# Mutating a minibinder against TonB

The target was the energy transducer TonB from Mesonia.

Target sequence: MKRFILFLFILSSPIAFSQVSGNTVTSKEKAPIWPGCEEVKVKADCFNKMLSKHIQQNFTFPKEYTSADKGSKVIVRFVIDKRGEPAIKKVTGGKPYLQEAAKKIILSIPKMQPGSLNGEPRAISYAVPFNF

Starting binder sequence: QKLNFSIFSQRELVEQAVFEIGEGRQRGMSDEEMRDYLRDWLRKNFGVSDPEAVIDEAMAEYEAL

The predicted pose of the binder on its target:
């Protein structure tokens, strides 16, 4: 009767442990700097807070708004461009007067210091879903 | 009258998509199934009509983990 003894030879394979892709350059995106956020440590959080405040303080419902519009969703895609200025990329959903109201508040964003990617000024893209 | 809204950077969309990829792969979704899911998810929730740039970046980042 022959019994086979299994010897596990573990050749150290170089492994797969994990290297989050050591050869890949990690992208370093920096948020635009909203006026008044210059001394804030986390610029992206300050941008988010300031845009939220801007919308809350400056938005008004258009005169065409009726109860039939309640629950309408308008999504604005925009950038803060390489000059630090807002530009609309796409608007979807809702009726035209809801879309115009949403675009108006985005286009009233103040000019700011542009964002960057790997140290180069870049347009930074955003999506803002509005629920009326 | 009340206006509700949310603010998402492109970076945040990519990060959320990476999370969705991890969940789908754990459930056994193929790459094709995952891409179809992400297209619908981005379009429906964020109004991204041409989502391929977000999907490609998210797939590349997931595979780099």
């Amino acid at each position: 009767m022959k019994r086979f003894i299994l010897f596990l030879f573990i050749l150290s394979s170089p492994i797969a442990f994990s290297q989050v892709s050591g050869n890949t350059v990690t992208s370093k995106e920096k948020a635009p700097i909203w006026p008044g956020c210059e001394e804030v440590k986390v610029k992206a959080d300050c941008f988010n807070k300031m845009l939220s405040k801007h919308i809350q303080q400056n938005f008004t419902f258009p005169k065409e708004y009726t109860s039939a519009d309640k629950g309408s969703k308008v999504i604005v895609r925009f950038v803060i461009d390489k000059r630090g200025e807002p530009a609309i990329k796409k608007v979807t959903g809702g009726k035209p007067y809801l879309q115009e109201a949403a675009k108006k508040i985005i286009l009233s964003i103040p000019k700011m210091q542009p964002g960057s990617l790997n140290g180069e000024p870049r347009a930074i893209s955003y999506a803002v879903p509005f629920n009326f | 009258q009340k206006l509700n809204f949310s603010i998402f950077s492109q970076r945040e969309l990519v990060e959320q998509a990476v999370f969705e990829i991890g969940e789908g792969r754990q459930r056994g979704m193929s790459d094709e199934e995952m891409r179809d899911y992400l297209r619908d998810w981005l379009r429906k929730n964020f109004g991204v009509s041409d989502p391929e740039a977000v999907i490609d970046e998210a797939m590349a980042e997931y595979e780099a983990l």

All structures and outcomes here were computed, and none was checked by experiment.

## 1. Position 6

Mutating binder serine 6 to methionine kept predicted binding steady. Both residues hydrogen-bonded from the binder's strand to target Pro129, backbone to backbone, which requires no particular side chain. The starting design was retained.

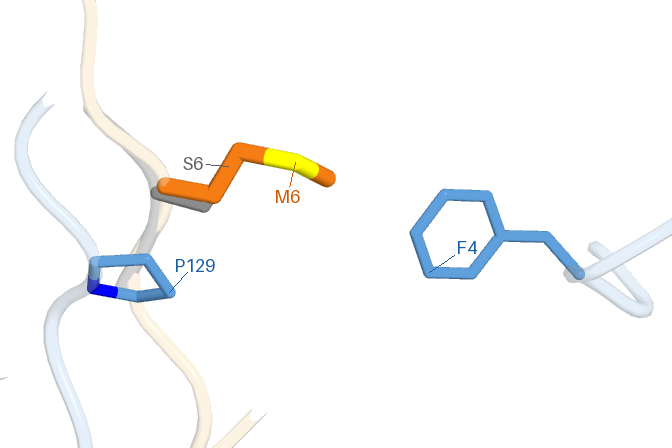
Serine 6 to methionine near target Phe4 and Pro129, with the old side chain gray, the new one orange and target residues blue. Only one of the repeated predictions is pictured each time, with dashes for its possible hydrogen bonds; only those that persist from model to model count as bonds in the text.

## 2. Position 55

With binder isoleucine 55 changed to valine, recognition of the target was predicted to continue much as before. Neither residue, in the third helix, made steady contact with the target, and the mutation was dropped.

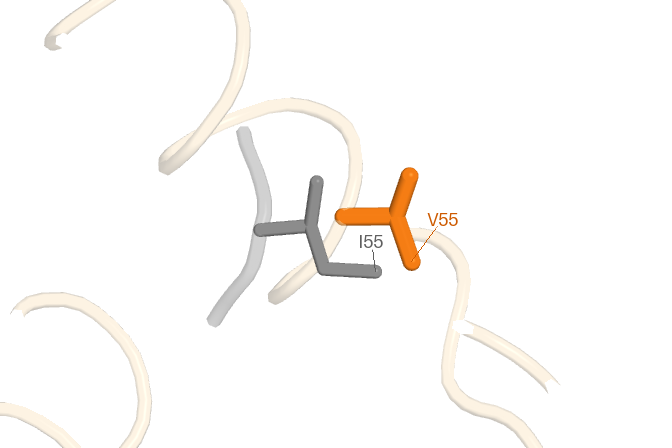
Isoleucine 55 to valine, with no target residue close enough to draw.

## 3. Position 46

The phenylalanine 46 to lysine mutant was predicted to associate less readily than the starting design. From the second helix, the ring had grazed target Ile75, Arg77 and Ala127, whereas lysine found no steady partner. A positive charge may have been unwelcome beside Arg77 and nonpolar side chains. New packing of binder Ser6 against target Pro129 did not compensate.

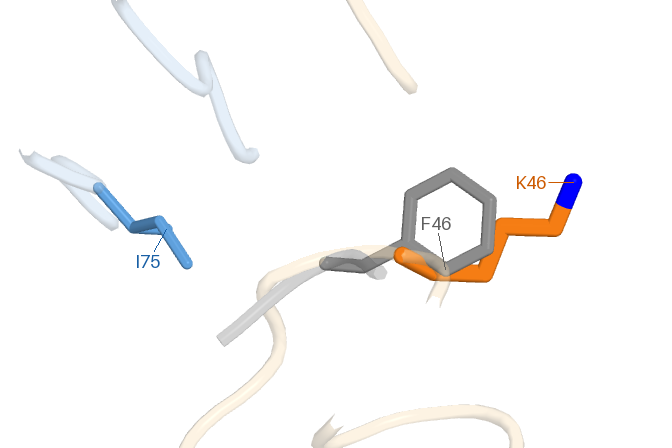
Phenylalanine 46 to lysine near target Ile75.

## 4. Position 4

The asparagine 4 to glycine mutant performed on par with the starting design in the predictions and was not kept. Glycine preserved the strand's backbone hydrogen bond to target Asn131, suggesting that the side chain mattered little. Elsewhere, binder Gln10 lost its hydrogen bond to target Arg77 and its packing against Ser125, without evident cost.

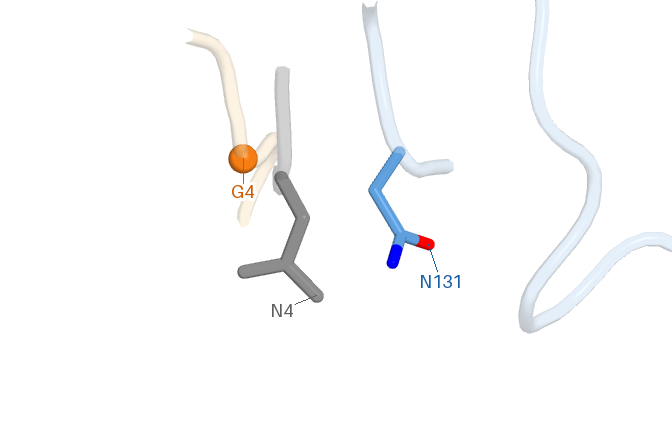
Asparagine 4 to glycine near target Asn131.

## 5. Position 6

The predicted affinity of the serine 6 to glutamate mutant stayed about level, so serine remained. The backbone bond to target Pro129 survived again, which may explain why even a charged side chain was tolerated.

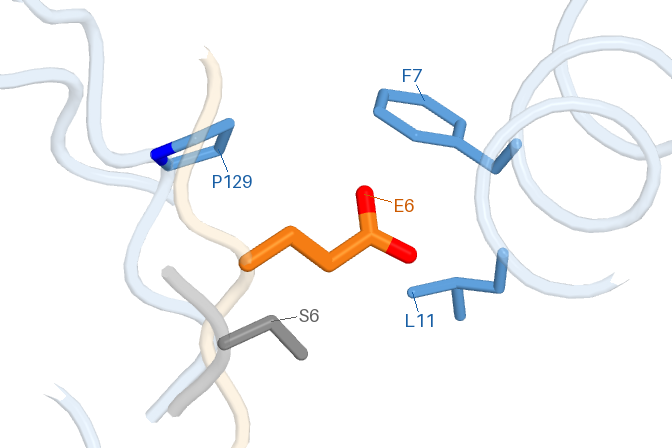
Serine 6 to glutamate near target Phe7, Leu11 and Pro129.

## 6. Positions 5, 11 and 45

Here phenylalanine 5 to isoleucine, arginine 11 to glutamate and asparagine 45 to phenylalanine together lowered predicted binding sharply. The mutant could not be placed reliably on the target.

Binder Phe5 had nestled against target Ser52, Ile55, Gln56 and Phe130, a site that the smaller isoleucine might fill poorly. Binder Arg11 had brushed target Glu29, which could repel a glutamate, and binder Asn45 had skimmed target Lys73, Ile75 and Pro129. No single mutation could be blamed.

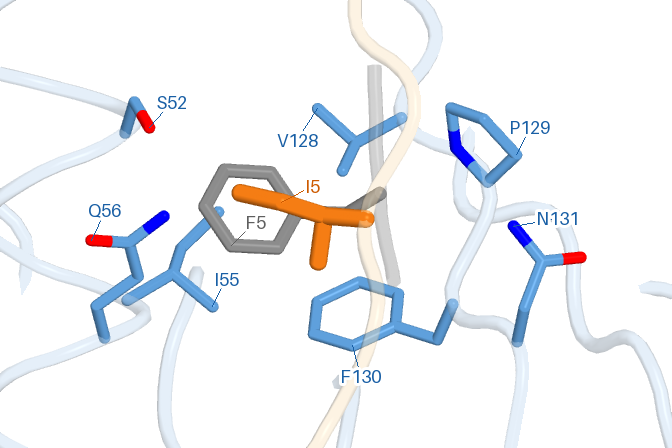
Phenylalanine 5 to isoleucine near target Ser52, Ile55, Gln56 and Phe130.

## 7. Position 8

With phenylalanine 8 changed to methionine, recognition was predicted to deteriorate. This strand position kept its backbone bond to target Ala127 but no longer rested against Pro129. That lost contact alone did not establish the cause; the cost of ordering a long, flexible side chain may also have mattered.

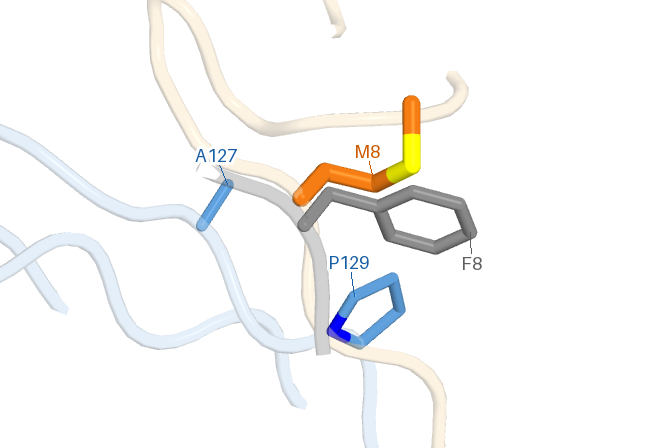
Phenylalanine 8 to methionine near target Ala127 and Pro129.

## 8. Positions 4, 7 and 8

The mutant combining asparagine 4 to proline, isoleucine 7 to alanine and phenylalanine 8 to lysine was predicted to associate far less readily. No trustworthy bound structure emerged.

All three mutations lay in the strand. Proline lacks an amide hydrogen and could have disturbed pairing with target Asn131. Alanine removed most of a side chain that had met target Leu51, Ser52 and Val128, and lysine replaced the ring beside target Pro129. Their effects could not be separated.

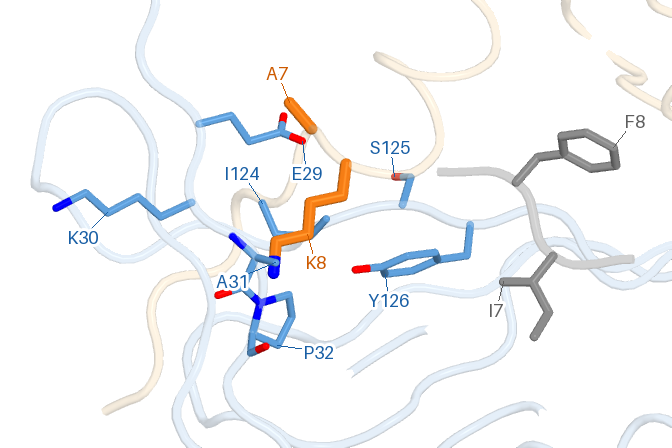
Isoleucine 7 to alanine and phenylalanine 8 to lysine, overlaid on the earlier design's pose, with target Glu29, Lys30, Ser125 and Tyr126.

## 9. Position 7

Against the target, the isoleucine 7 to leucine mutant was predicted to perform worse than the starting design. The binder shifted, and leucine kept target Leu51 but traded Ser52 and Val128 for Phe47, Asn48 and Tyr126. Hydrophobicity alone seemed insufficient: isoleucine branches next to the backbone, a shape that favors strands and may have fitted better.

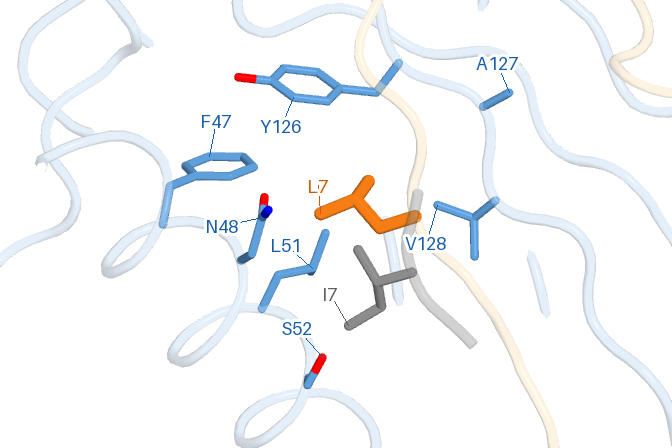
Isoleucine 7 to leucine near target Phe47, Asn48, Leu51, Ser52, Tyr126 and Val128.

## 10. Position 11

The computed affinity of the arginine 11 to lysine mutant stayed roughly level. This first-helix position kept both its positive charge and its glancing contact with target Glu29. Arginine was retained.

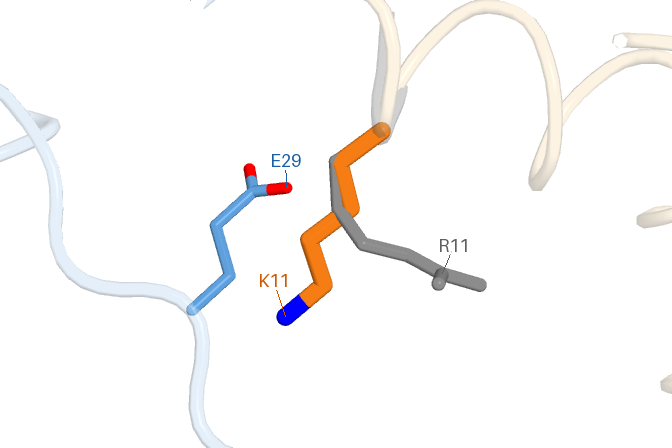
Arginine 11 to lysine near target Glu29.

## 11. Positions 45, 46 and 48

Here asparagine 45 to aspartate, phenylalanine 46 to histidine and valine 48 to alanine lowered predicted binding. In the shifted binder, Asp45 had no steady contact, His46 only grazed target Pro129, and Ala48 brushed target Ile75 where valine had leaned on Arg77. Binder Ser49 moved from target Lys90 to Thr92. Lost nonpolar surface was a plausible cause, though no mutation was isolated.

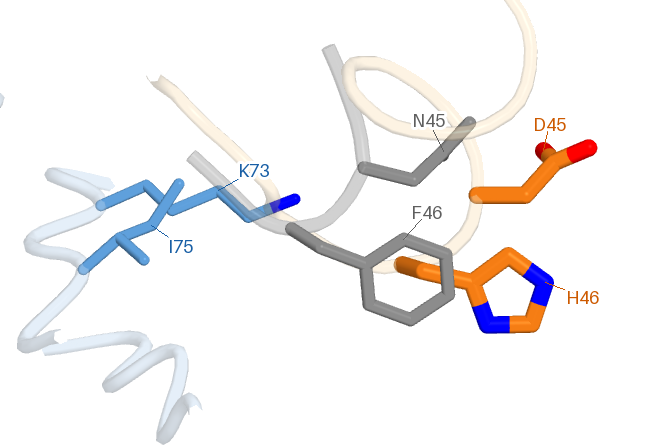
Phenylalanine 46 to histidine and asparagine 45 to aspartate near target Lys73 and Ile75.

## 12. Positions 2, 3 and 44

After mutation of lysine 2 to isoleucine, leucine 3 to isoleucine and lysine 44 to methionine, predicted recognition was essentially unaltered. Binder Ile3 kept leucine's contacts with target Phe59, Phe61, Phe130 and Phe132, suggesting that this aromatic cluster accepted either aliphatic shape. Positions 2 and 44 stayed peripheral. The pose shifted and binder Gln1 left target Tyr65. None of the mutations was kept.

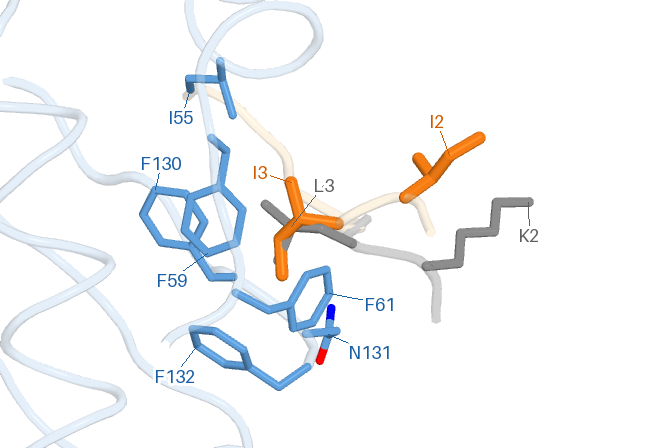
Leucine 3 to isoleucine and lysine 2 to isoleucine near target Phe59, Phe61, Phe130 and Phe132.

## 13. Position 13

The leucine 13 to methionine mutant was predicted to associate about as readily as the starting design, which remained the best design so far. Leucine, in the first helix, had grazed target Arg77. Binder Met13 and Phe46 now both met target Ala127, but binder Gln10 lost its hydrogen bond to Arg77, perhaps cancelling the gain.

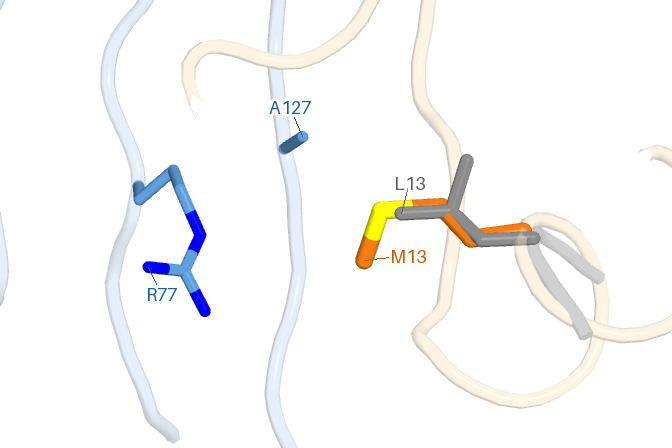
Leucine 13 to methionine near target Arg77 and Ala127.

## 14. Position 10

The glutamine 10 to aspartate mutant performed far better in the predictions and became the best design so far. At the start of the first helix, a hydrogen bond to target Arg77 became a salt bridge, while the backbone bond and packing with target Ser125 persisted. Pairing opposite charges probably drove the gain. The binder also shifted: its Glu12 gained a hydrogen bond to target Asn48, and its Ser49 stopped packing against target Lys90.

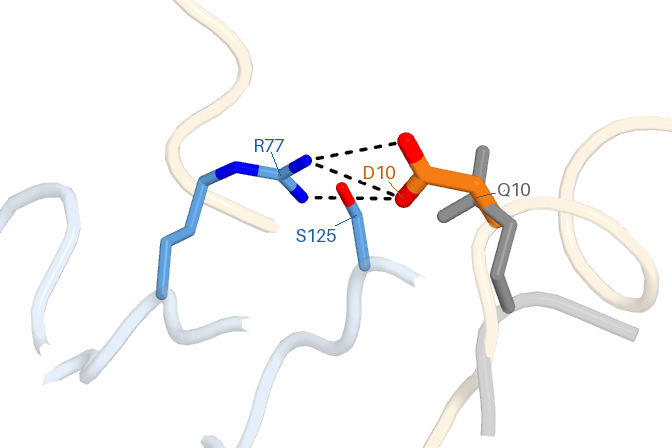
Glutamine 10 to aspartate near target Arg77 and Ser125.

## 15. Position 8

Predicted affinity rose when phenylalanine 8 to alanine was added, and this mutation was carried forward with Asp10. Alanine kept the backbone bond to target Ala127 and, like methionine earlier, lost the packing against Pro129, so these contacts did not explain the gain. The pose shifted, and a small side chain may have let the strand settle better. Methionine, however, had been tested without Asp10.

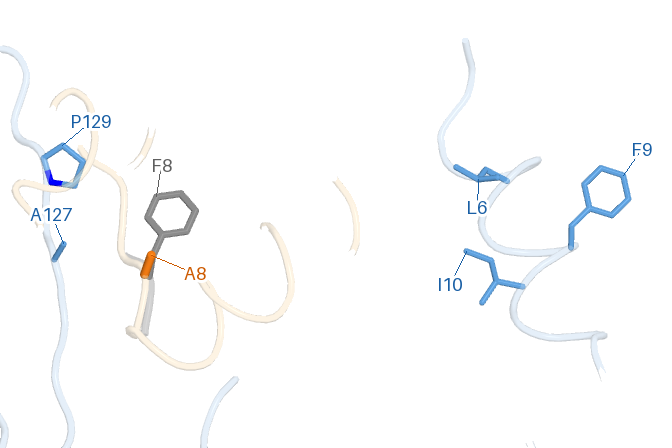
Phenylalanine 8 to alanine near target Leu6, Phe9, Ile10, Ala127 and Pro129.

## 16. Position 49

Here serine 49 to arginine lowered predicted binding. In the best design so far, this loop serine hydrogen-bonded to target Lys90. Arginine made no steady contact, possibly because the two positive charges repelled each other.

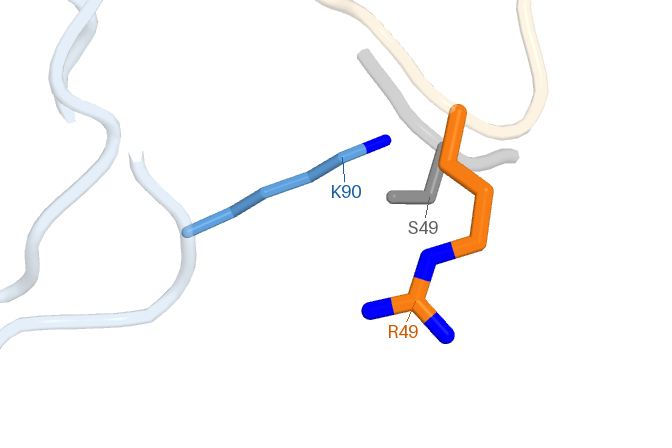
Serine 49 to arginine near target Lys90.

## 17. Positions 2, 3 and 5

After mutation of lysine 2 to tryptophan, leucine 3 to tyrosine and phenylalanine 5 to isoleucine, predicted recognition deteriorated greatly, and the binder's placement became uncertain. Binder Lys2 had only brushed target Phe61 and Asn131, but binder Leu3 had sat in the phenylalanine cluster, which tyrosine might crowd. Isoleucine at position 5 also appeared in mutant 6, making it a suspect, though it was never tested alone.

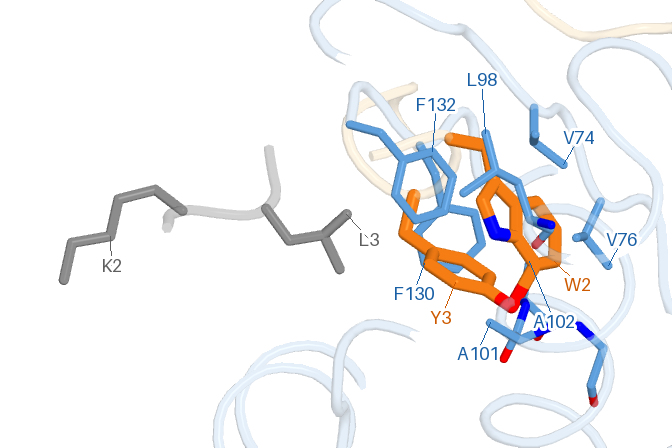
Lysine 2 to tryptophan and leucine 3 to tyrosine, overlaid on the earlier design's pose, with target Val74, Leu98, Phe130 and Phe132.

## 18. Positions 6, 12 and 54

The mutant combining serine 6 to methionine, glutamate 12 to glutamine and valine 54 to isoleucine was predicted to associate more readily than the best design so far, and all three were kept. Binder Met6 retained its backbone bond and added packing against target Phe7 and Pro129. Binder Gln12 preserved the hydrogen bond to target Asn48, while binder Ile54 made no steady target contact. The added nonpolar packing may have helped, but Met6 alone had been neutral in the starting design, so the credit belonged to the combination.

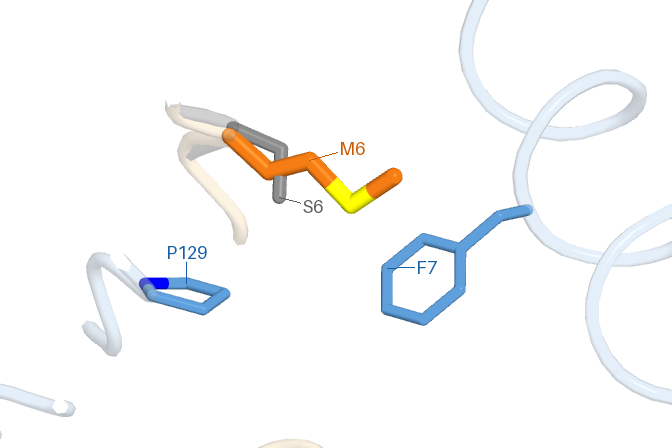
Serine 6 to methionine near target Phe7 and Pro129.

## What the predictions favored

The best design overall carried Met6, Ala8, Asp10, Gln12 and Ile54. Its interface was modelled with confidence, and its predicted binding was far better than at the start.

Final binder sequence: QKLNFMIASDRQLVEQAVFEIGEGRQRGMSDEEMRDYLRDWLRKNFGVSDPEAIIDEAMAEYEAL

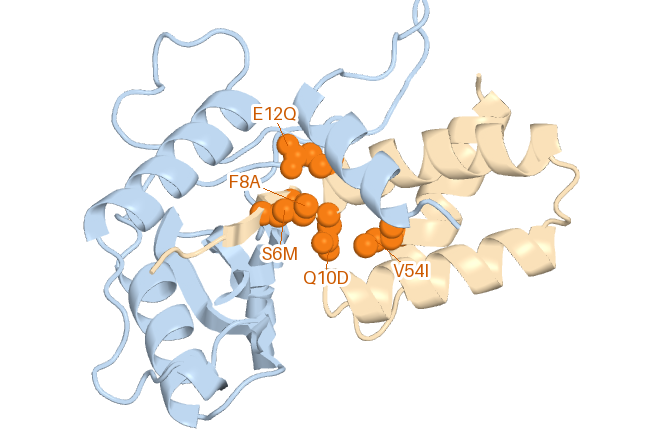
The final complex, with the target pale blue, the binder pale orange and side chains that differ from the start as orange spheres.

The predictions favored a binder whose backbone at positions 4, 6, 8 and 10 paired with target Asn131, Pro129, Ala127 and Ser125. Hydrophobic side chains appeared to anchor this stretch: leucine or isoleucine at 3 in the target's phenylalanine cluster, phenylalanine at 5 against target Ile55 and Phe130, and isoleucine at 7 against target Leu51. The clearest gain came from aspartate at 10, facing target Arg77. Alongside it, the predictions favored alanine at 8 and accommodated methionine at 6 and a hydrogen-bonding side chain at 12, with phenylalanine at 46 and serine at 49 supporting the interface.

They disfavored leucine at 7, methionine at 8 in the starting design, and positive charges at 46 or 49, near target Arg77 and Lys90. The largest predicted losses came from combinations that replaced binder Phe5 or Ile7, making those anchors the safest to leave intact.